Interviewer: The target is a bacterial DUF4286 domain-containing protein: MATVLFMVKASIPKEKEEAFNRWYDEVHVPMFLQFNGAVSARRYKAILGEDKYQYLAMYELKDEATFQKLMDSDHFKALKADYDAKFGSVSERARVAYVQVFP

The starting nanobody, numbered sequentially rather than by an antibody scheme, is: QVQLVESGGGLVQPGGSLRLSCAASGFDFSDAFLNWVRQPPGKGLEWVSGISGLSGFKTYADSVEGRFTIIRDNDKKMVYLQMTSLKTEDTAVYYCARYGVRDRRIEFSHEGQGTQVTVSS

Modelled complex:
């Protein structure tokens, strides 16, 4: 079954990094995972290259229809609103999504 | 020291109502994602409902949607679960919980002893 990887890259100033990671891990990711059809979530820190964004949240959705439901949902709107209220003034994000083409 | 102290459980008949309370301390309550989870007899933990701190967005398990309402009071650092139309299947110990990270896994982090809800005729 072709899944979707929804990826959110984020920047954060060094002095806010610890609080950002704690909140992201303990509040934001768990809230995302309550969405029906969210399969998994993992967070990564950049280790190679020059990247404006130090962190990547990688969410797997079970299929493309589920990803579209997420994008249209009040759940995703709330996830964005909570992020913006807490870190929106100091953190930039870039969002991309990929549908599985292999296997 | 994180504390989550549940209360308000009891014995009720099917179709009855009950309100559970959770008093919280020791963490930044106002932006926390707070949850009710339950453990039915002989089963593992089951998520019931959650409420985000900043937007106040409420989510419910399918089995309780329409019957249960989660409420938070940031001033009093309280989370409530208003339960109506109770069924025997709702019998469980109920815990107030946050998510935590242990051994690189996200797990419910509950600190209290929970409160027993028994729905029986």
């Amino acid at each position: 079954m072709a899944t979707v990887l929804f990826m959110v890259k984020a920047s954060i100033p060094k002095e806010k990094e610890e609080a950002f990671n704690r909140w992201y891990d303990e509040v934001h990711v768990p809230m995302f995972l309550q969405f029906n059809g969210a399969v998994s979530a993992r967070r990564y820190k950049a280790i190679l290259g020059e990247d404006k964004y130090q962190y990547l949240a990688m969410y797997e959705l079970k299929d493309e229809a589920t990803f579209q439901k997420l994008m249209d949902s009040d759940h995703f709107k709330a996830l964005k609103a909570d992020y913006d209220a807490k870190f929106g003034s100091v953190s930039e994000r870039a969002r991309v999504a990929y549908v599985q083409v292999f296997p | 020291q994180v504390q989550l102290v549940e209360s308000g459980g009891g014995l009720v008949q099917p179709g009855g109502s009950l309100r559970l309370s959770c008093a919280a301390s020791g963490f930044d309550f106002s932006d926390a994602f707070l949850n009710w989870v339950r453990q039915p007899p002989g089963k593992g933990l089951e998520w019931v409902s959650g409420i985000s701190g900043l937007s106040g967005f409420k989510t419910y398990a399918d089995s309780v949607e329409g019957r249960f309402t989660i409420i938070r009071d940031n001033d009093k650092k309280m989370v409530y679960l208003q339960m109506t139309s109770l069924k025997t299947e709702d019998t469980a110990v109920y815990y107030c919980a946050r998510y935590g990270v242990r051994d690189r896994r996200i797990e419910f982090s509950h600190e209290g002893q929970g409160t027993q809800v028994t729905v029986s005729s």

Designer: The structures are modeled, so every effect on binding is a prediction, not a measurement.

Interviewer: What happens with p.Leu54Pro and p.Phe57Tyr, in the binder's CDR2 loop?

Designer: Leu54 rests on target Asp82, Ala85 and Lys86, and Phe57 on target Met31, Asp74, His75 and Ala78. This mutant is expected to be a far weaker binder, so the parent stays. No reliable pose emerges; proline may distort the loop, but the two effects cannot be separated.

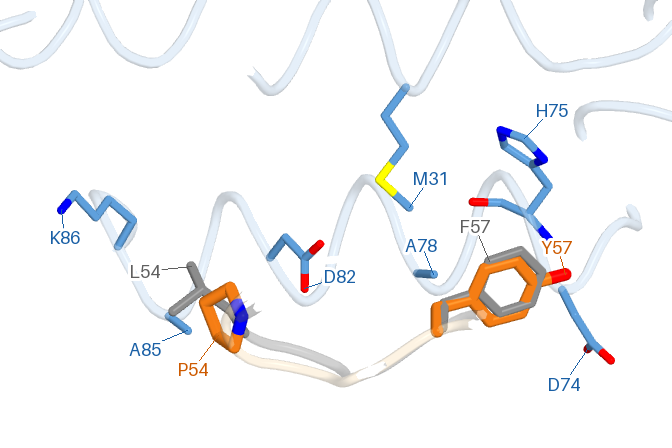
Mutations p.Leu54Pro and p.Phe57Tyr on the parent's pose near target Met31, His75 and Asp82, with old side chains gray, new ones orange and target residues blue. Dashes in these pictures mark polar contacts in a single prediction; some don't hold up in repeat predictions, and the text doesn't count them.

Interviewer: And p.Phe57His with p.Tyr99Lys?

Designer: Phe57 has those same contacts, while Tyr99, in CDR3, touches target Pro30 and hydrogen-bonds to Gln34. The pair is predicted to diminish binding sharply and is dropped. Its placement is uncertain, perhaps because both replacements are more polar and suit the hydrophobic patches poorly.

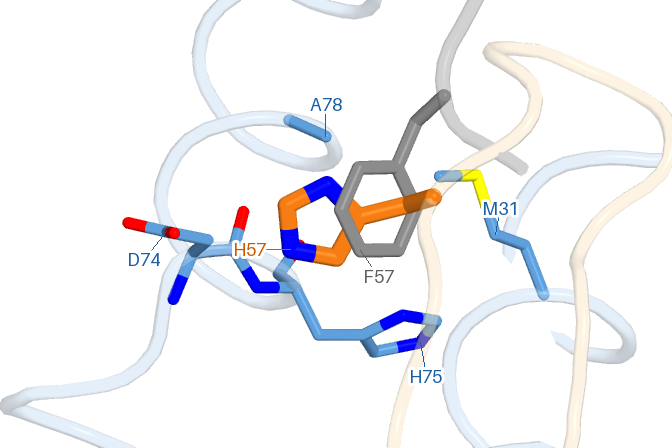
Mutation p.Phe57His beside target Met31, Asp74, His75 and Ala78.

Interviewer: What about p.Ser55Arg alone?

Designer: Ser55 hydrogen-bonds to target Asp82 through both backbone and side chain. Arginine is predicted to be severely damaging, so serine stays. With no dependable pose, I can only infer that the long side chain fits badly, despite its complementary charge.

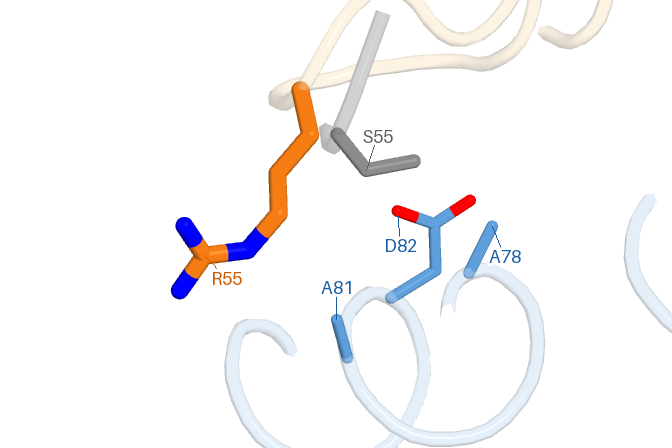
Mutation p.Ser55Arg on the parent's pose near target Ala78, Ala81 and Asp82.

Interviewer: How do p.Leu54His and p.Ile106Glu fare?

Designer: Leu54 lies against target Asp82, Ala85 and Lys86, and Ile106, in CDR3, against target Val29 and Pro30. The pair is predicted to be tolerated, about level with the parent, which stays. The pose shifts: His54 keeps Asp82 and Ala85, Glu106 finds no lasting partner, and binder Tyr99 loses its hydrogen bond. The contacts don't explain why this costs so little.

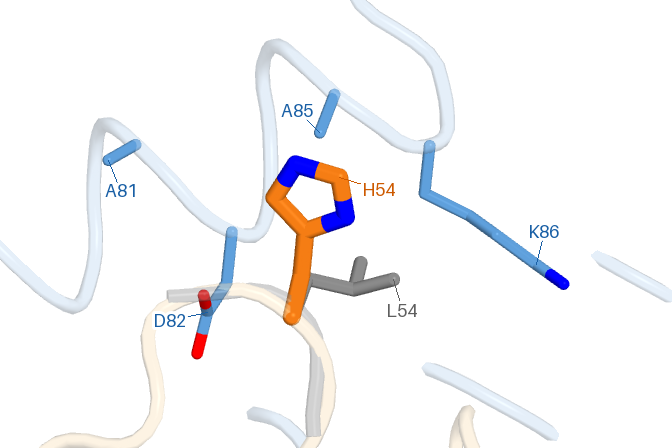
Mutation p.Leu54His beside target Ala81, Asp82, Ala85 and Lys86.

Interviewer: And p.Phe33Gln with p.Phe57Ile?

Designer: Phe33, in CDR1, covers target Val27, Pro30, Met31 and Gln34, and Phe57 also meets Met31. This mutant is expected to reduce affinity greatly and is set aside. It cannot be placed reliably, possibly because removing both rings strips away hydrophobic packing against the target's helices.

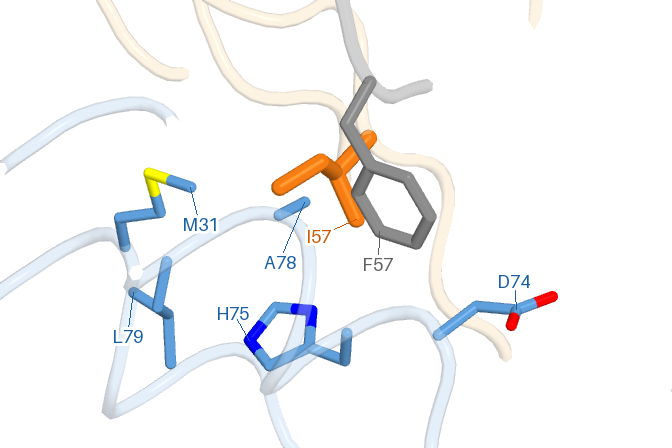
Mutation p.Phe57Ile near target Met31, His75, Ala78 and Leu79.

Interviewer: What of p.Phe57Pro with p.Tyr99Phe?

Designer: Phe57 spans target Met31 and the helix carrying His75, while Tyr99 meets target Pro30 and Gln34. The mutant is far inferior by the score, and the parent stands. No clear pose results. Proline could disturb CDR2, and phenylalanine lacks the hydrogen-bonding hydroxyl, but neither effect is isolated.

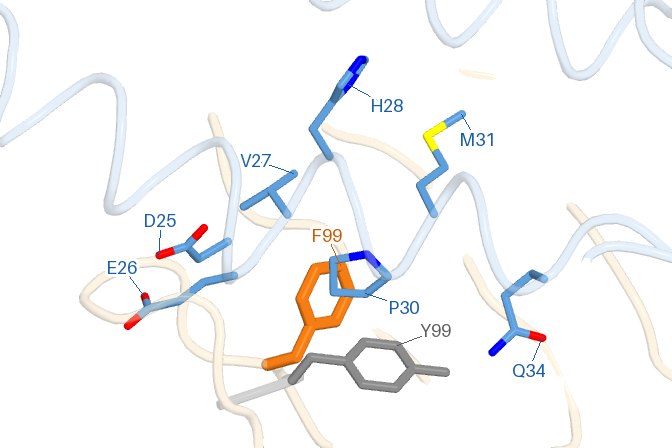
Mutation p.Tyr99Phe on the parent's pose near target Glu26, Pro30 and Gln34.

Interviewer: What does p.Arg104Gly do?

Designer: Arg104, in CDR3, has no stable contact with the target. The mutation is expected to enhance affinity, and this mutant becomes the parent. Gly104 forms a backbone-to-backbone hydrogen bond with Ala41, on a target strand. Binder Asp103 gains a backbone hydrogen bond to target Arg42, and binder Val101 settles against target Pro30 and Leu33. Removing a bulky positive side chain near Arg42 probably eases the loop's approach.

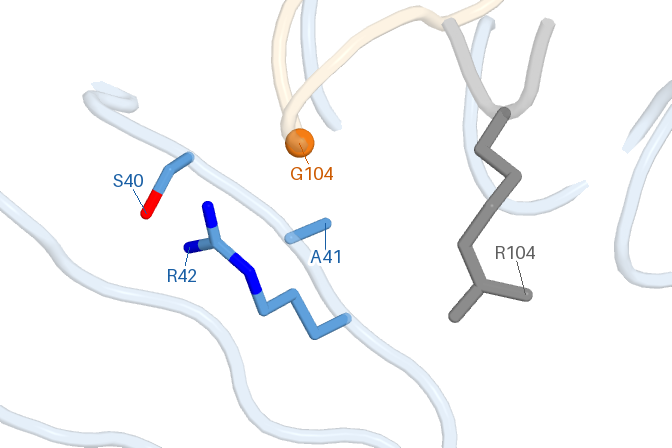
Mutation p.Arg104Gly near target Ser40, Ala41 and Arg42, with the old binder laid onto the new pose.

Interviewer: From there, what about p.Ser52Tyr and p.Gly104Glu?

Designer: Ser52, in CDR2, touches target Met31 and hydrogen-bonds to Asp82, while Gly104 holds target Ala41. The pair is predicted to be highly damaging and is not kept. The model gives no trustworthy pose; either larger side chain might crowd the interface.

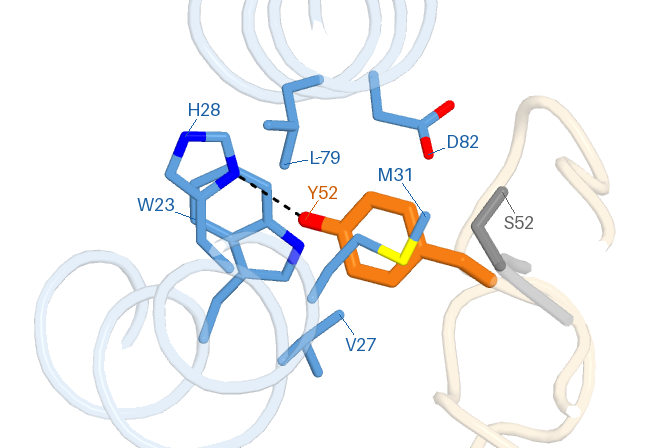
Mutation p.Ser52Tyr among target Trp23, Val27, Met31 and Asp82.

Interviewer: And p.Ser52Asn with p.Leu54Ile?

Designer: Ser52 has the same partners, and Leu54 now touches target Asp82 and Lys86. A much weaker binder is expected, so the parent remains. The pose is unresolved. Asparagine may not reproduce serine's hydrogen-bond geometry, or isoleucine's branching may strain the loop.

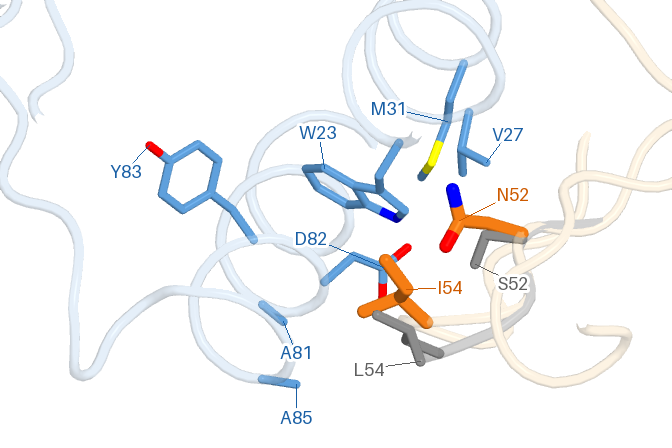
Mutations p.Ser52Asn and p.Leu54Ile on the parent's pose near target Met31, Asp82 and Ala85.

Interviewer: Suppose p.Ser52Asn comes with p.Phe33Tyr?

Designer: Phe33 covers the target helix from Val27 to Gln34, sharing Met31 with Ser52. This mutant is predicted to diminish binding steeply and is discarded. It has no convincing pose either. Every mutant replacing Ser52 fares badly, suggesting that its small hydroxyl side chain matters, though it never changes alone.

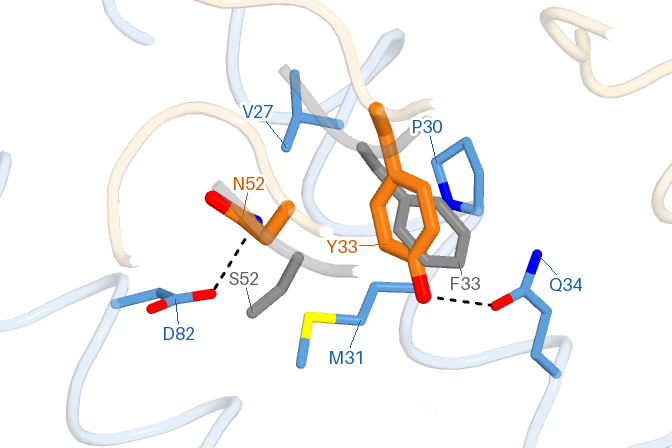
Mutations p.Phe33Tyr and p.Ser52Asn beside target Pro30, Met31, Gln34 and Asp82.

Interviewer: What about p.Asp103Tyr and p.Arg105Tyr in CDR3?

Designer: Asp103 has its backbone bond to target Arg42, and Arg105 hydrogen-bonds to the backbone of target Val39. The pair is expected to reduce affinity drastically, so both residues stay. No firm pose appears; two bulky rings may disrupt the loop's fit along the strand.

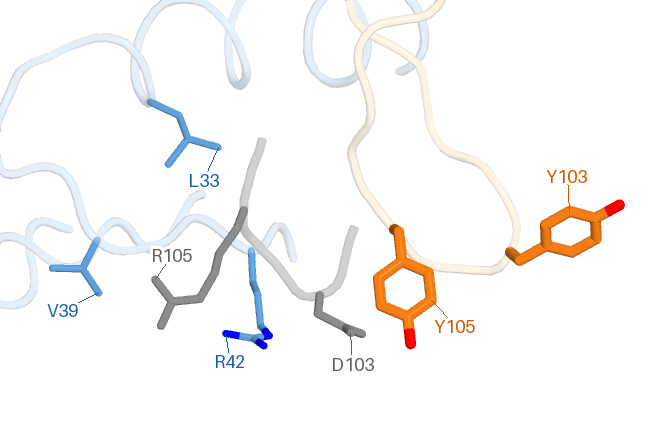
Mutations p.Asp103Tyr and p.Arg105Tyr on the parent's pose near target Leu33, Val39 and Arg42.

Interviewer: And p.Leu54Phe with p.Ile106Leu?

Designer: Leu54 contacts target Asp82 and Lys86, and Ile106 now contacts target Leu33 and Gln34. Together the mutations are predicted to boost binding, and both carry forward. Phe54 lies on Asp82 and Ala85, while Leu106 adds target Pro30 to isoleucine's partners. Better hydrophobic fit is plausible, though neither mutation can take the credit alone.

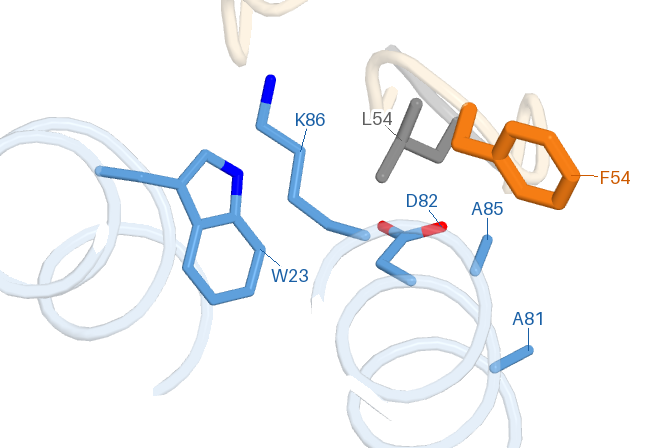
Mutation p.Leu54Phe near target Trp23, Asp82, Ala85 and Lys86.

Interviewer: How does p.Phe33Tyr fare with p.Tyr99Phe?

Designer: In this parent, Phe33 touches target Pro30, Met31 and Gln34; Tyr99 touches Pro30 and Gln34, hydrogen-bonding to the latter. The mutant is superior by the score and becomes the parent. Tyr33 keeps those contacts, while Phe99 only grazes target Glu26, Pro30 and Gln34, so the contacts don't explain the gain. It does suggest that p.Ser52Asn and p.Phe57Pro account for the earlier losses alongside these mutations, although the parents differ.

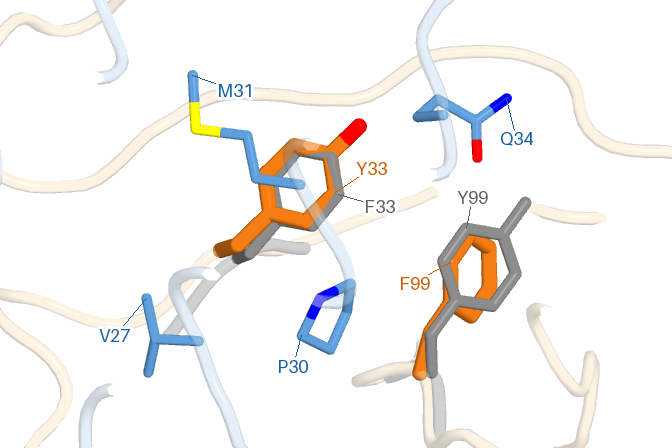
Mutations p.Phe33Tyr and p.Tyr99Phe beside target Val27, Pro30, Met31 and Gln34.

Interviewer: What about p.Gly53Asp and p.Phe108Ile?

Designer: Gly53, in CDR2, just brushes target Asp82, and Phe108, in CDR3, has no persistent target contact. The pair is predicted to be advantageous and is kept. Asp53 forms a salt bridge with target Lys86, despite lying near the like-charged Asp82, while Ile108 stays out of steady contact. Binder Asp31 loses its own bridge to Lys86 and its packing there and on target Trp23. Binder Tyr33, Trp47 and Phe57 gain target Val27, His75 and Ala81, respectively. The new bridge may reseat the binder, but an indirect effect of Ile108 is possible.

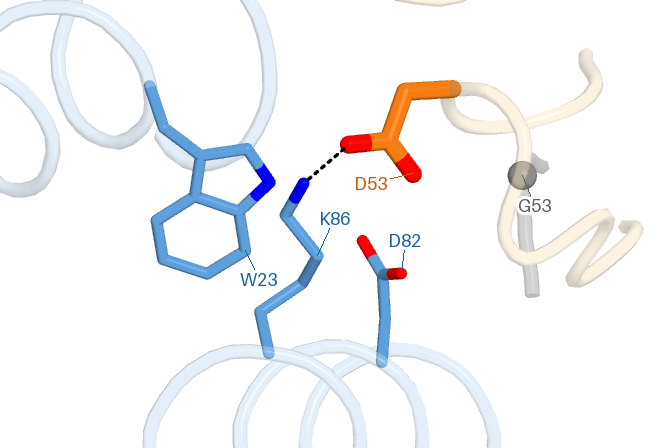
Mutation p.Gly53Asp near target Trp23, Asp82 and Lys86.

Interviewer: And p.Ser55Gly with p.Phe57Asn?

Designer: Ser55 now only skims target Asp82 and Lys86, while Phe57 lies on target Ala81, Asp82 and Ala85. This mutant is expected to be a far weaker binder and is dropped. Its pose is undetermined. Asparagine probably covers the alanines poorly, and glycine may loosen the loop.

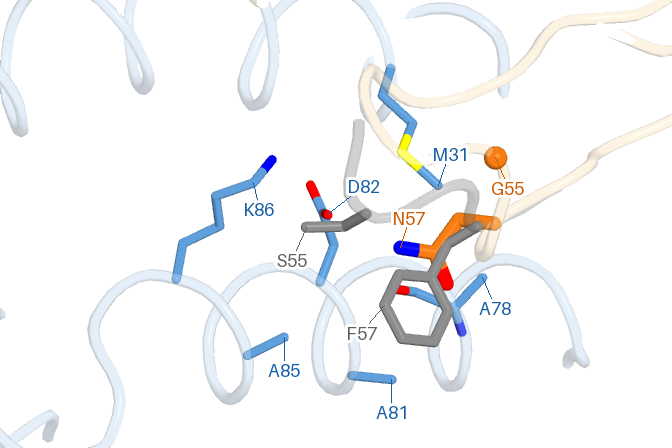
Mutations p.Ser55Gly and p.Phe57Asn beside target Ala81, Asp82, Ala85 and Lys86.

Interviewer: What do p.Phe57Leu and p.Val101Ile do?

Designer: Phe57 covers that same patch, and Val101 touches target Pro30 and Leu33. The pair is expected to reduce affinity, so the parent stays. Leu57 meets target Ala78 and Asp82, and Ile101 target Val29 and Pro30. Binder Asp53 gains target Val27, but binder Phe54 loses the contact it has with Lys86 in the parent. Both replacements are hydrophobic, so shape seems to matter too.

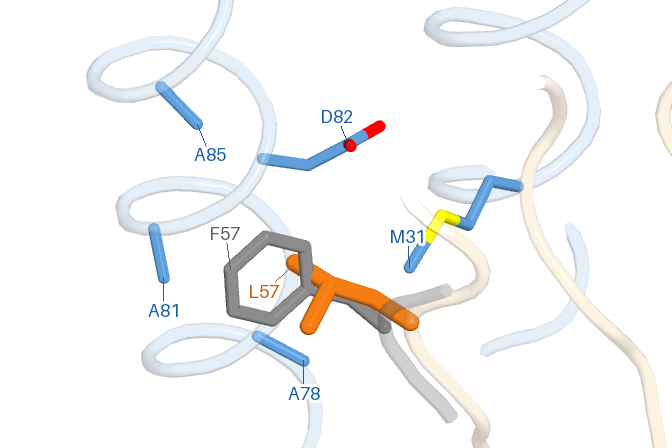
Mutation p.Phe57Leu near target Ala78, Ala81, Asp82 and Ala85.

Interviewer: And p.Tyr33Phe with p.Gly104Arg?

Designer: Tyr33 covers target Val27, Pro30, Met31 and Gln34, and Gly104 bonds to target Ala41. These reversions are predicted to diminish binding greatly and are not kept. Phe33 retains only Met31 and Gln34, while binder Phe57 trades target Asp82 and Ala85 for Ala78. Arg104 preserves the backbone bond, which therefore doesn't require glycine, but presses against target Arg42. Charge repulsion and lost packing may both contribute.

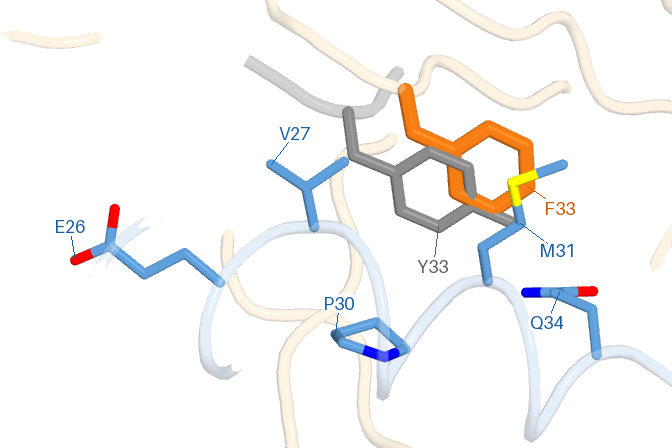
Mutation p.Tyr33Phe beside target Val27, Pro30, Met31 and Gln34.

Interviewer: Which design is best overall?

Designer: The one carrying p.Phe33Tyr, p.Gly53Asp, p.Leu54Phe, p.Tyr99Phe, p.Arg104Gly, p.Ile106Leu and p.Phe108Ile. It is expected to be a much stronger binder than the start, and its sequence is: QVQLVESGGGLVQPGGSLRLSCAASGFDFSDAYLNWVRQPPGKGLEWVSGISDFSGFKTYADSVEGRFTIIRDNDKKMVYLQMTSLKTEDTAVYYCARFGVRDGRLEISHEGQGTQVTVSS

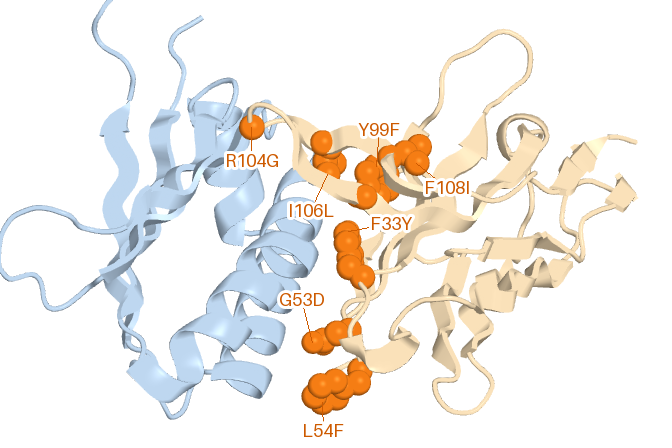
The final complex, with the target pale blue, the binder pale orange and side chains that differ from the start as orange spheres.

Interviewer: What does this target want from a binder?

Designer: The predictions favor hydrophobic cover over the target helix bearing Pro30, Met31, Leu33 and Gln34, supplied by the binder's aromatic Tyr33, Trp47 and Phe99 and aliphatic Val101 and Leu106. Along target Ala81 to Lys86, they favor rings at binder positions 54 and 57, a small Ser52 bonding to Asp82, and an acidic partner for Lys86, here Asp53. Most of these preferences rest on paired mutations.

The isolated gain is binder Gly104, which joins Asp103 and Arg105 in hydrogen-bonding to the target strand from Val39 to Arg42. The predictions argue against arginine at binder positions 55 and 104 and, less directly, against enlarging Ser52, replacing Phe57 or putting tyrosines at both 103 and 105.